Tuning a minibinder against a Thermus beta-galactosidase C-terminal domain-containing protein

The target is a beta-galactosidase C-terminal domain-containing protein from Thermus.

Target sequence: MRLLALALALLSSALAQGIPQVRELSERELYWFLVNRTQEVRVVGLPPASLGEALKGKRLTLVLGREAPPRWAQGARVHRLGGTPLSGWFLLADGRFFVGPKGGGYVVVESPEVVAVVWGHLAAALGAVR

Starting binder sequence: MSARERRERVRRAVRRRRERFDRMLDRVLGILDRRGPLSDEQVDLVRYAVQRAYDTYFNPLLAAVRQ

Predicted structure:
């Protein structure tokens, strides 16, 4: 294990645990969290392929419109919102809600309760699709 | 349906979408505020995040025209 990578991981973990529930992340920090602190991800829409590499090997659920599932999501469970193309993407990764980009970064909201609210609204939309 | 009727249905759908978004955002902010006060910048980030997620899967134009 590289000392720099360990130091960055410890700093990021400490900041996430003792710091506000809402913050911006760089793409590098987002990738690190997806690789190292994430086990189950609900992927809504299609993130960039670069982030798709971080999602390989995770327990994935995709929520798509008419888009084809991407190659990095082989074996993922797929739900369809019907004939409405999705116009963006976001992630519900364990107890974290990730969305972006905003300017040069991403937003994270670290709250299982917020994840449940966001998922609840989406699940209602999925239940309305027949 | 006339063009006027379609425009009126779109306006109502946009209003309902706005009201639903406002309720969702209020709920999210209420959850987060219980764990500590949010700065104005954090509120702006949350609004952005909820808006982007909401825009990903809700389309008021389709809702207004679907039977």
């Amino acid at each position: 294990m590289r000392l720099l990578a360990l130091a960055l991981a410890l700093l990021s973990s400490a900041l996430a645990q003792g710091i506000p529930q809402v913050r911006e992340l760089s793409e590098r920090e987002l990738y690190w969290f997806l690789v190292n602190r994430t086990q189950e991800v609900r992927v809504v829409g299609l993130p960039p392929a670069s982030l798709g590499e971080a999602l390989k090997g995770k327990r994935l659920t995709l929520v798509l419109g008419r888009e084809a599932p991407p190659r990095w999501a082989q074996g993922a469970r797929v739900h369809r919102l019907g004939g409405t193309p999705l116009s963006g993407w976001f992630l519900l990764a364990d107890g974290r809600f990730f969305v972006g980009p905003k300017g040069g970064g991403y937003v994270v909201v670290e709250s299982p309760e917020v994840v449940a609210v966001v998922w609840g609204h989406l699940a209602a939309a999925l239940g309305a699709v027949r | 349906m006339s063009a006027r009727e379609r425009r009126e249905r779109v306006r109502r759908a946009v209003r309902r979408r706005r009201e639903r978004f406002d309720r969702m955002l209020d709920r999210v902010l209420g959850i987060l505020d219980r764990r500590g006060p949010l700065s104005d910048e954090q509120v702006d980030l949350v609004r952005y995040a909820v808006q982007r997620a909401y825009d990903t899967y809700f389309n008021p134009l389709l809702a207004a025209v679907r039977q």

All complexes here are computer models, and every binding outcome is a prediction drawn from them, not a measurement.

The first design makes the mutation Arg27Tyr in the binder's first helix, where the arginine rests against the target's Val117. Predicted affinity falls sharply. The tyrosine still meets Val117, but the binder shifts and its Ile31 loses the target's Val114. A rigid ring may fit here less easily than a flexible chain. The mutation is dropped, and the starting sequence remains the best design so far.

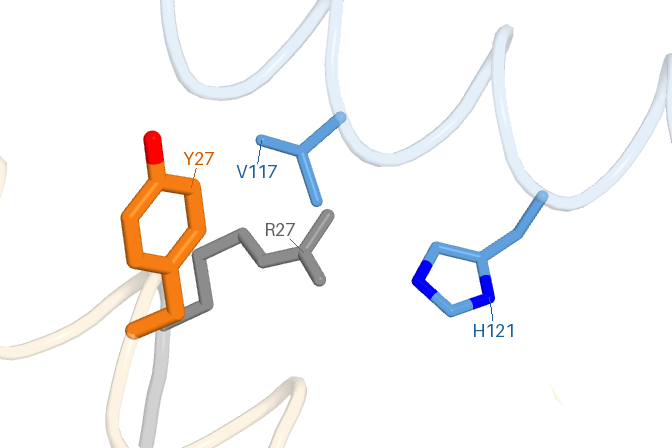
Arg27Tyr beside the target's Val117 and His121, with the old side chain in gray, the new one in orange and target residues in blue. Here and below, any dashes link polar atoms that lie close in one sampled model; the discussion ignores those that don't recur across predictions.

Leu45Lys, in the second helix, replaces a leucine lying against the target's Val22, Arg23, Glu24, Lys102 and Val107. This design is predicted to bind far worse. The lysine forms a salt bridge with Glu24 but gives up Val22 and Arg23. An exposed ion pair is probably poor compensation for the leucine's hydrophobic packing.

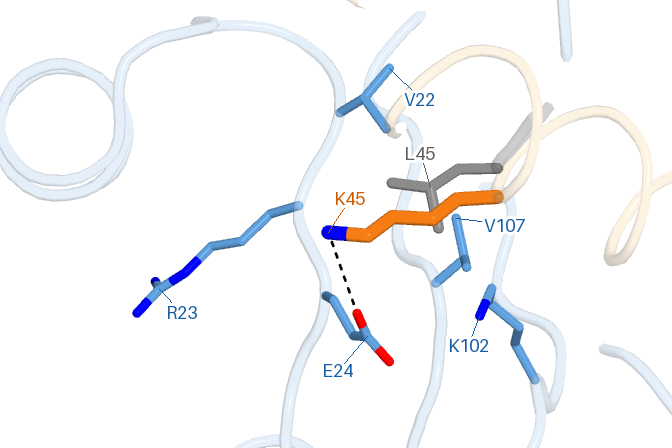
Leu45Lys with the target's Val22, Arg23, Glu24, Lys102 and Val107.

Met24Asn changes a first-helix residue that packs against the target's Val118 and His121. Predicted affinity falls. The asparagine touches Val117 instead, and the binder settles into a different position, with its Ile31 and Leu32 losing some of their packing. A short, polar amide seems ill suited to this largely nonpolar face of the target's helix.

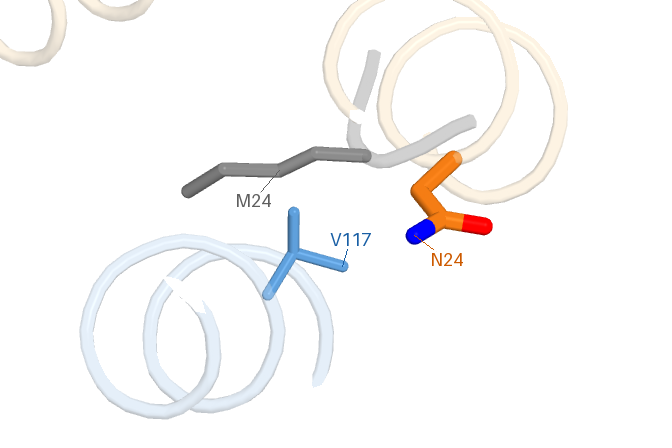
Met24Asn near the target's Val117, with the old binder laid onto the new pose.

Next comes Tyr57His, in the second helix, where the tyrosine contacts the target's Phe90, His121, Leu122 and Ala125. The model predicts weaker binding. Of those partners, histidine keeps only Leu122, suggesting that its more polar ring is a poor match for this hydrophobic pocket.

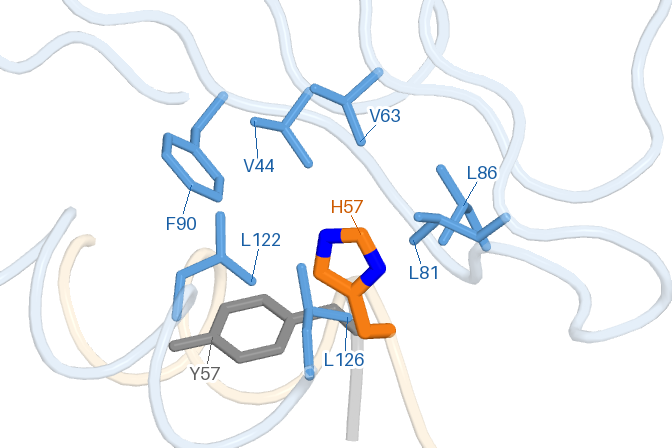
Tyr57His among target residues including Leu86, Phe90 and Leu122.

Leu32Gln/Ala49Ile/Tyr57Arg alters both helices. Leu32 packs against the target's Gln21, Val109 and Val114 and makes a backbone hydrogen bond to Gln21. Ala49 touches the target's Phe97 and Val99, and Tyr57 sits in the pocket by Phe90. Predicted affinity drops steeply, and no reliable complex emerges. Polar groups at two greasy sites are a plausible cause, though the three mutations cannot be judged separately.

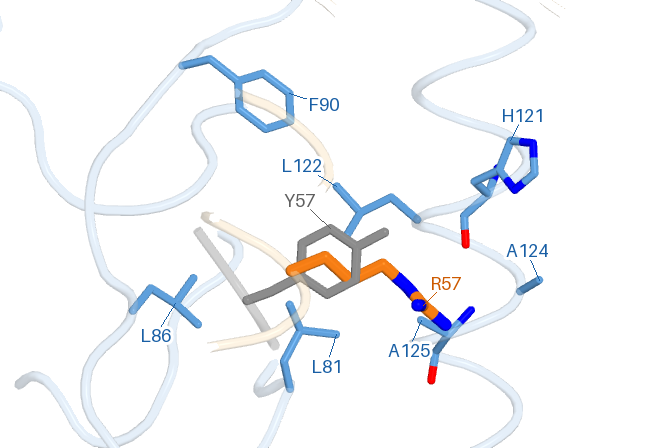
Tyr57Arg, one of this design's mutations, with the target's Phe90, His121, Leu122 and Ala125.

Glu41Asp shortens an acidic side chain in the second helix that lies near the target's Glu24, another negative charge. Predicted affinity is essentially unchanged. The aspartate makes no lasting contact with the target, so the like-charge pairing apparently costs little. A tie is not carried forward, and Glu41 stays.

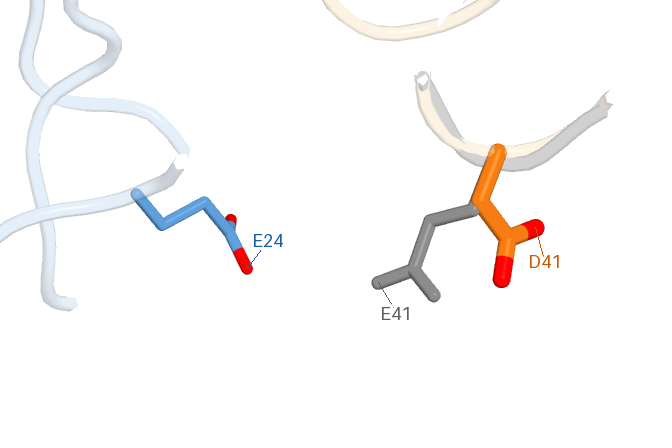
Glu41Asp and the target's Glu24.

In Leu32Met/Gln42Gly/Val50Ala, Leu32 is again the residue wedged against the target's Gln21, Val109 and Val114. Gln42 packs on the target's Val22 and hydrogen-bonds to its backbone, while Val50 only grazes the target's Phe97. The design is predicted to bind much worse, and its placement on the target is uncertain. Glycine removes the side chain at 42 and tends to destabilize helices, but either of the other mutations could contribute.

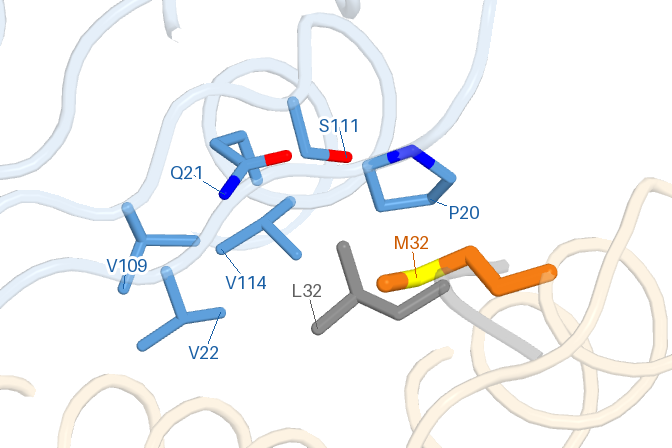
Leu32Met, one of this design's mutations, with the target's Gln21, Val22, Val109 and Val114.

Tyr57Glu puts an acid in place of the ring that touches the target's Phe90, His121, Leu122 and Ala125. Predicted affinity declines. The glutamate hydrogen-bonds to His121 and still packs on Leu122, but Phe90 and Ala125 are lost. The new bond probably cannot repay the cost of placing a charge in such nonpolar surroundings.

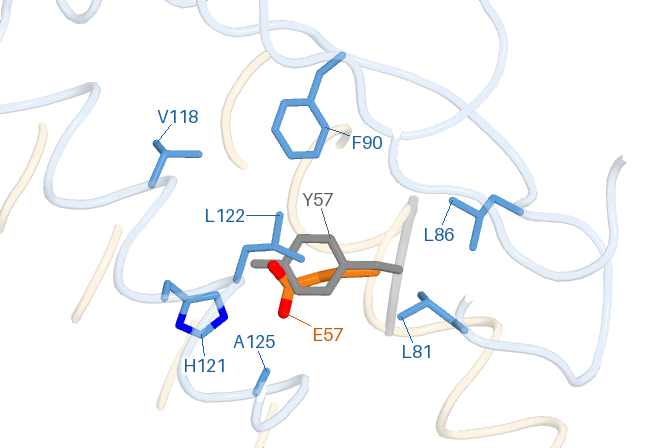
Tyr57Glu with the target's Phe90, His121, Leu122 and Ala125.

Met24Leu exchanges the methionine on the target's Val118 and His121 for a branched hydrophobic residue. Predicted binding holds about level, so the methionine is retained. The leucine merely brushes Val117 and His121. Taken with the asparagine result, this suggests that nonpolar character matters more at position 24 than methionine's particular contacts.

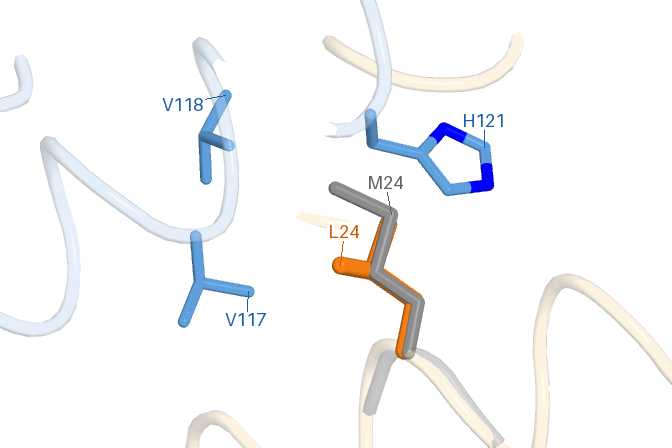
Met24Leu with the target's Val117, Val118 and His121.

Arg35Lys/Gln42Glu/Leu45His begins at the end of the first helix, where Arg35 leans on the target's Gln21 and hydrogen-bonds to the backbone of its Glu110. Gln42 and Leu45 both cover the target's Val22, with the leucine also reaching Val107 and nearby residues. A large fall in predicted affinity follows, and the model finds no convincing way to seat the binder. Losing Leu45 would fit the earlier lysine result, but nothing here isolates it.

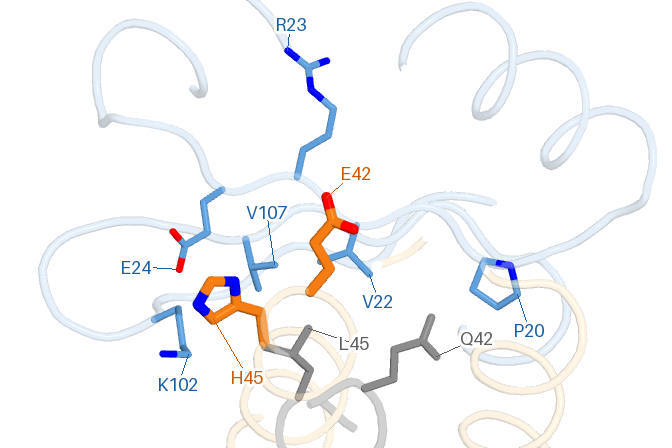
Leu45His and Gln42Glu near the target's Val22, Glu24, Lys102 and Val107.

Arg35Leu, made alone, replaces the arginine that contacts the target's Gln21 and Glu110 backbone. This design is predicted to bind far worse. The binder moves, the leucine ends up against the target's Gly18, and the binder's Leu32 loses both its packing and its hydrogen bond with Gln21. Leucine's side chain cannot hydrogen-bond, which may leave this polar edge of the site unsatisfied.

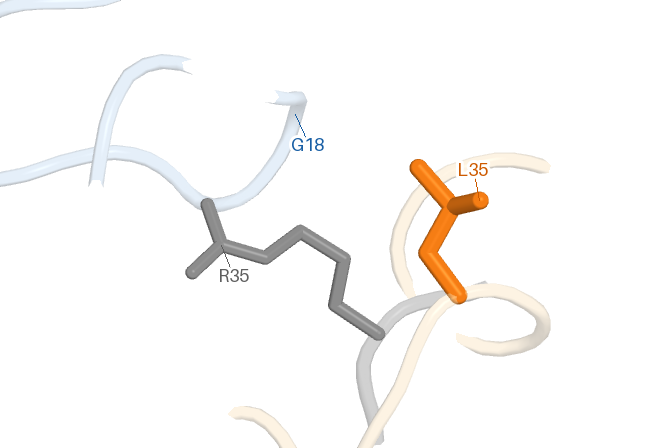
Arg35Leu by the target's Gly18, with the old binder laid onto the new pose.

Tyr48Arg changes a second-helix residue that packs on the target's Lys102 and Val107 and hydrogen-bonds to the backbone of its Pro101. Predicted affinity barely moves, and the tyrosine stays. The arginine still lies along Lys102, despite their shared positive charge. Neither the ring nor its hydrogen bond appears essential.

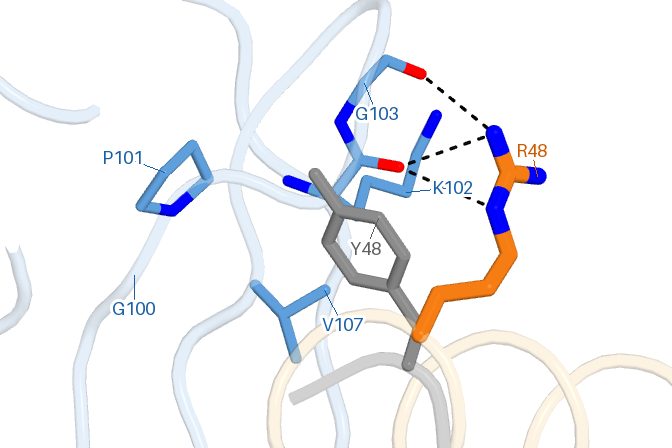
Tyr48Arg with the target's Pro101, Lys102 and Val107.

Tyr57Ile brings an aliphatic side chain to the place where tyrosine meets the target's Phe90, His121, Leu122 and Ala125. Predicted affinity rises, making this the best design so far and the base for further mutations. The isoleucine keeps Phe90, His121 and Leu122, and likely suits the pocket by being compact and entirely nonpolar. The binder's Ala49 and Ala53 now touch the target's Phe98, but that also happens in designs that fare worse, so it does not explain the gain.

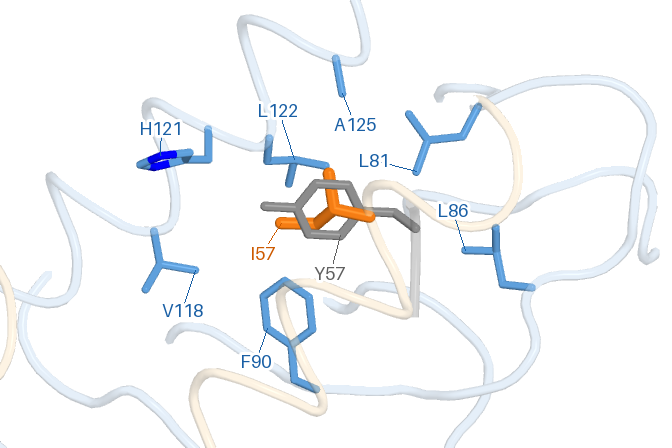
Tyr57Ile with the target's Phe90, His121, Leu122 and Ala125.

Leu32Arg/Leu38Glu/Gln42Asp introduces charges in and around the loop between the helices. Leu32 sits on the target's Gln21, Val109 and Val114, Leu38 skims its Gln21 and Val22, and Gln42 packs and hydrogen-bonds at Val22. Predicted affinity falls a long way. In a shifted complex, the arginine lies along the target's Gly18, Ile19 and Pro20 and forms a salt bridge with Glu113, while the aspartate touches Val22 without the hydrogen bond. Leaving the two valines beside Leu32 may be costly, although the mutations share the blame.

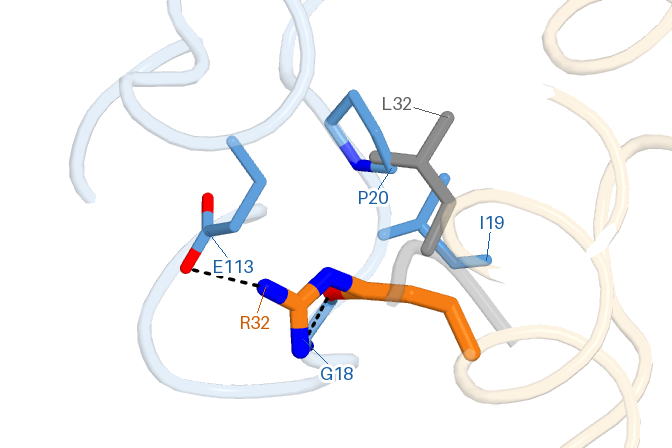
Leu32Arg with the target's Gly18, Ile19, Pro20 and Glu113, with the old binder laid onto the new pose.

Leu32Asn/Val50Thr/Ala53Lys replaces the same leucine, along with Val50, which lightly touches the target's Phe98, and Ala53, which packs on its Phe90 and Phe98. Binding is predicted to be much weaker, with no dependable model of the complex. All three mutations make hydrophobic positions more polar, and a lysine may be hard to fit where alanine faces aromatic rings. Their separate effects are unknown.

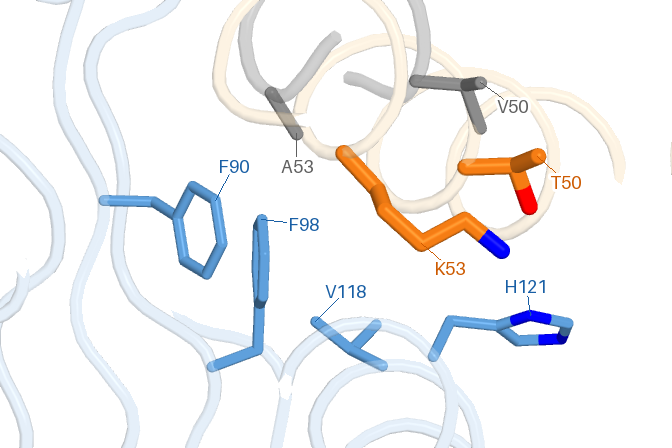
Ala53Lys and Val50Thr with the target's Phe90, Phe98, Val118 and His121.

Arg35Gln revisits the end of the first helix, where in the best design so far the arginine only brushes the target's Gln21, Glu110 and Ser111. Predicted affinity stays about the same, and the arginine is kept. Glutamine hydrogen-bonds to the target's Ser111 and Glu113. Set beside the leucine result, this suggests that the position needs hydrogen-bonding ability more than positive charge.

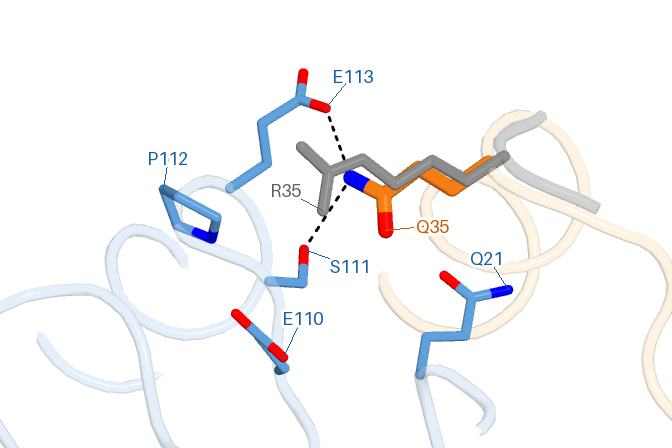
Arg35Gln with the target's Gln21, Glu110, Ser111 and Glu113.

Ile57Phe restores a ring where isoleucine packs against the target's Phe90, His121 and Leu122. The design is predicted to bind worse. Phenylalanine touches the same residues, so its partners do not explain the difference, though the binder's Pro60 loses the target's Leu86. Since isoleucine outperforms both tyrosine and phenylalanine, shape probably matters here as well as hydrophobicity.

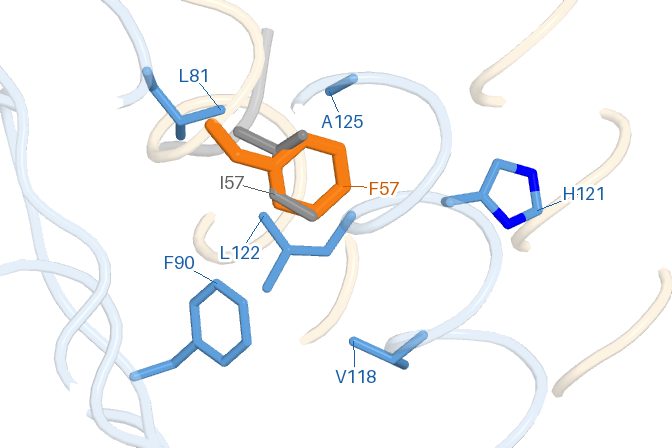
Ile57Phe with the target's Phe90, His121 and Leu122.

Tyr48Phe/Ala49Ile/Thr56Val makes the second helix more hydrophobic. In the best design so far, Tyr48 touches the target's Lys102, Ala49 its Phe98 and Val107, and Thr56 its Leu86, Gly88 and Phe90. There is no appreciable change in predicted affinity, and the set is not adopted. Each new residue keeps its predecessor's partners, and Ile49 adds the target's Gly100, while the binder's Pro60 again loses Leu86. The mutations may each be neutral, or their effects may cancel.

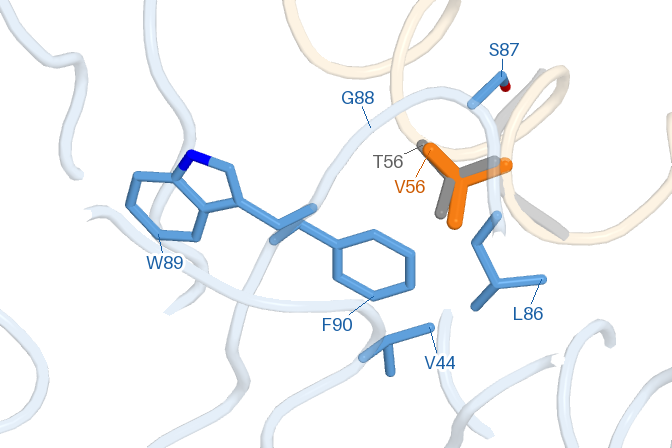
Thr56Val, one of this design's mutations, with the target's Leu86, Gly88 and Phe90.

Ala49Ile/Arg52Ser/Leu61Phe also works along the second helix. Ala49 rests on the target's Phe98 and Val107, Arg52 makes glancing contact with its Ser87, Gly88 and Pro101, and Leu61 packs on its Ala125. Predicted affinity rises, and all three mutations are kept. Ile49 again adds Gly100, Ser52 makes no steady contact, and Phe61 extends along the target's helix to Ala128 and Val129. Broader nonpolar coverage may outweigh the losses, which include a salt bridge between the binder's Arg34 and the target's Glu113 and the hydrogen bond from the binder's Gln42. No single mutation can take the credit, and Ile49 made the same contacts in the previous design without a net gain.

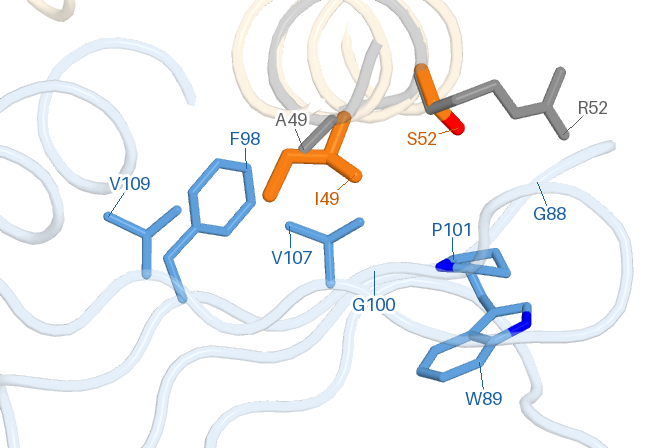
Ala49Ile and Arg52Ser with the target's Gly88, Phe98, Gly100, Pro101 and Val107.

This design, carrying Ala49Ile/Arg52Ser/Tyr57Ile/Leu61Phe, is the best overall. It is predicted to bind better than the starting binder, and its interface is modeled with confidence.

Final binder sequence: MSARERRERVRRAVRRRRERFDRMLDRVLGILDRRGPLSDEQVDLVRYIVQSAYDTIFNPFLAAVRQ

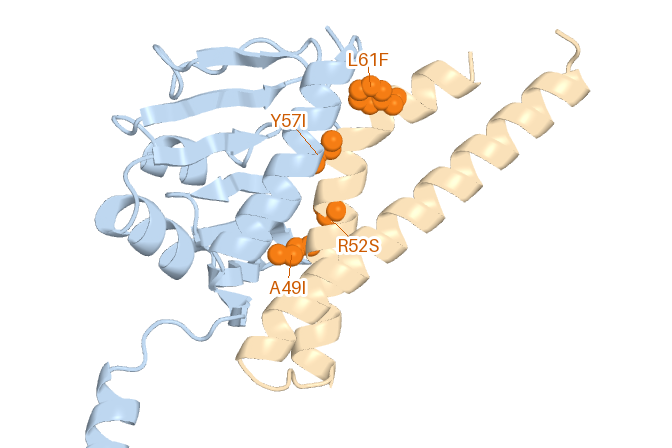
The whole final complex, with the target in pale blue, the binder in pale orange and side chains that differ from the start as orange spheres.

For this target, the predictions favor a mostly hydrophobic face spread across both binder helices. On the first, Met24, Val28, Ile31 and Leu32 cover the target's helix from Glu113 to His121. Position 24 accepts methionine or leucine, and position 27 does better with arginine than tyrosine. Leu32 is worth preserving, since every design lacking it fares far worse, although it is never changed alone. Position 35 favors a hydrogen-bonding side chain such as arginine or glutamine.

On the second helix, the predictions favor leucine at 45 against the target's Val22 and Val107, and compact, nonpolar isoleucine at 57 against its Phe90 and Leu122. The binder's Ala53 and Thr56 complete the packing around Phe90. Isoleucine at 49 and phenylalanine at 61 widen the contact, but are supported only as a set with Ser52. Positions 41 and 48 tolerate the substitutions tried.

The models argue against polar or charged residues at 24, 45 and 57, an aromatic ring in place of Ile57, and leucine at 35. Above all, they discourage trading hydrophobic packing for a salt bridge or hydrogen bond, an exchange that lowers predicted affinity at both 45 and 57.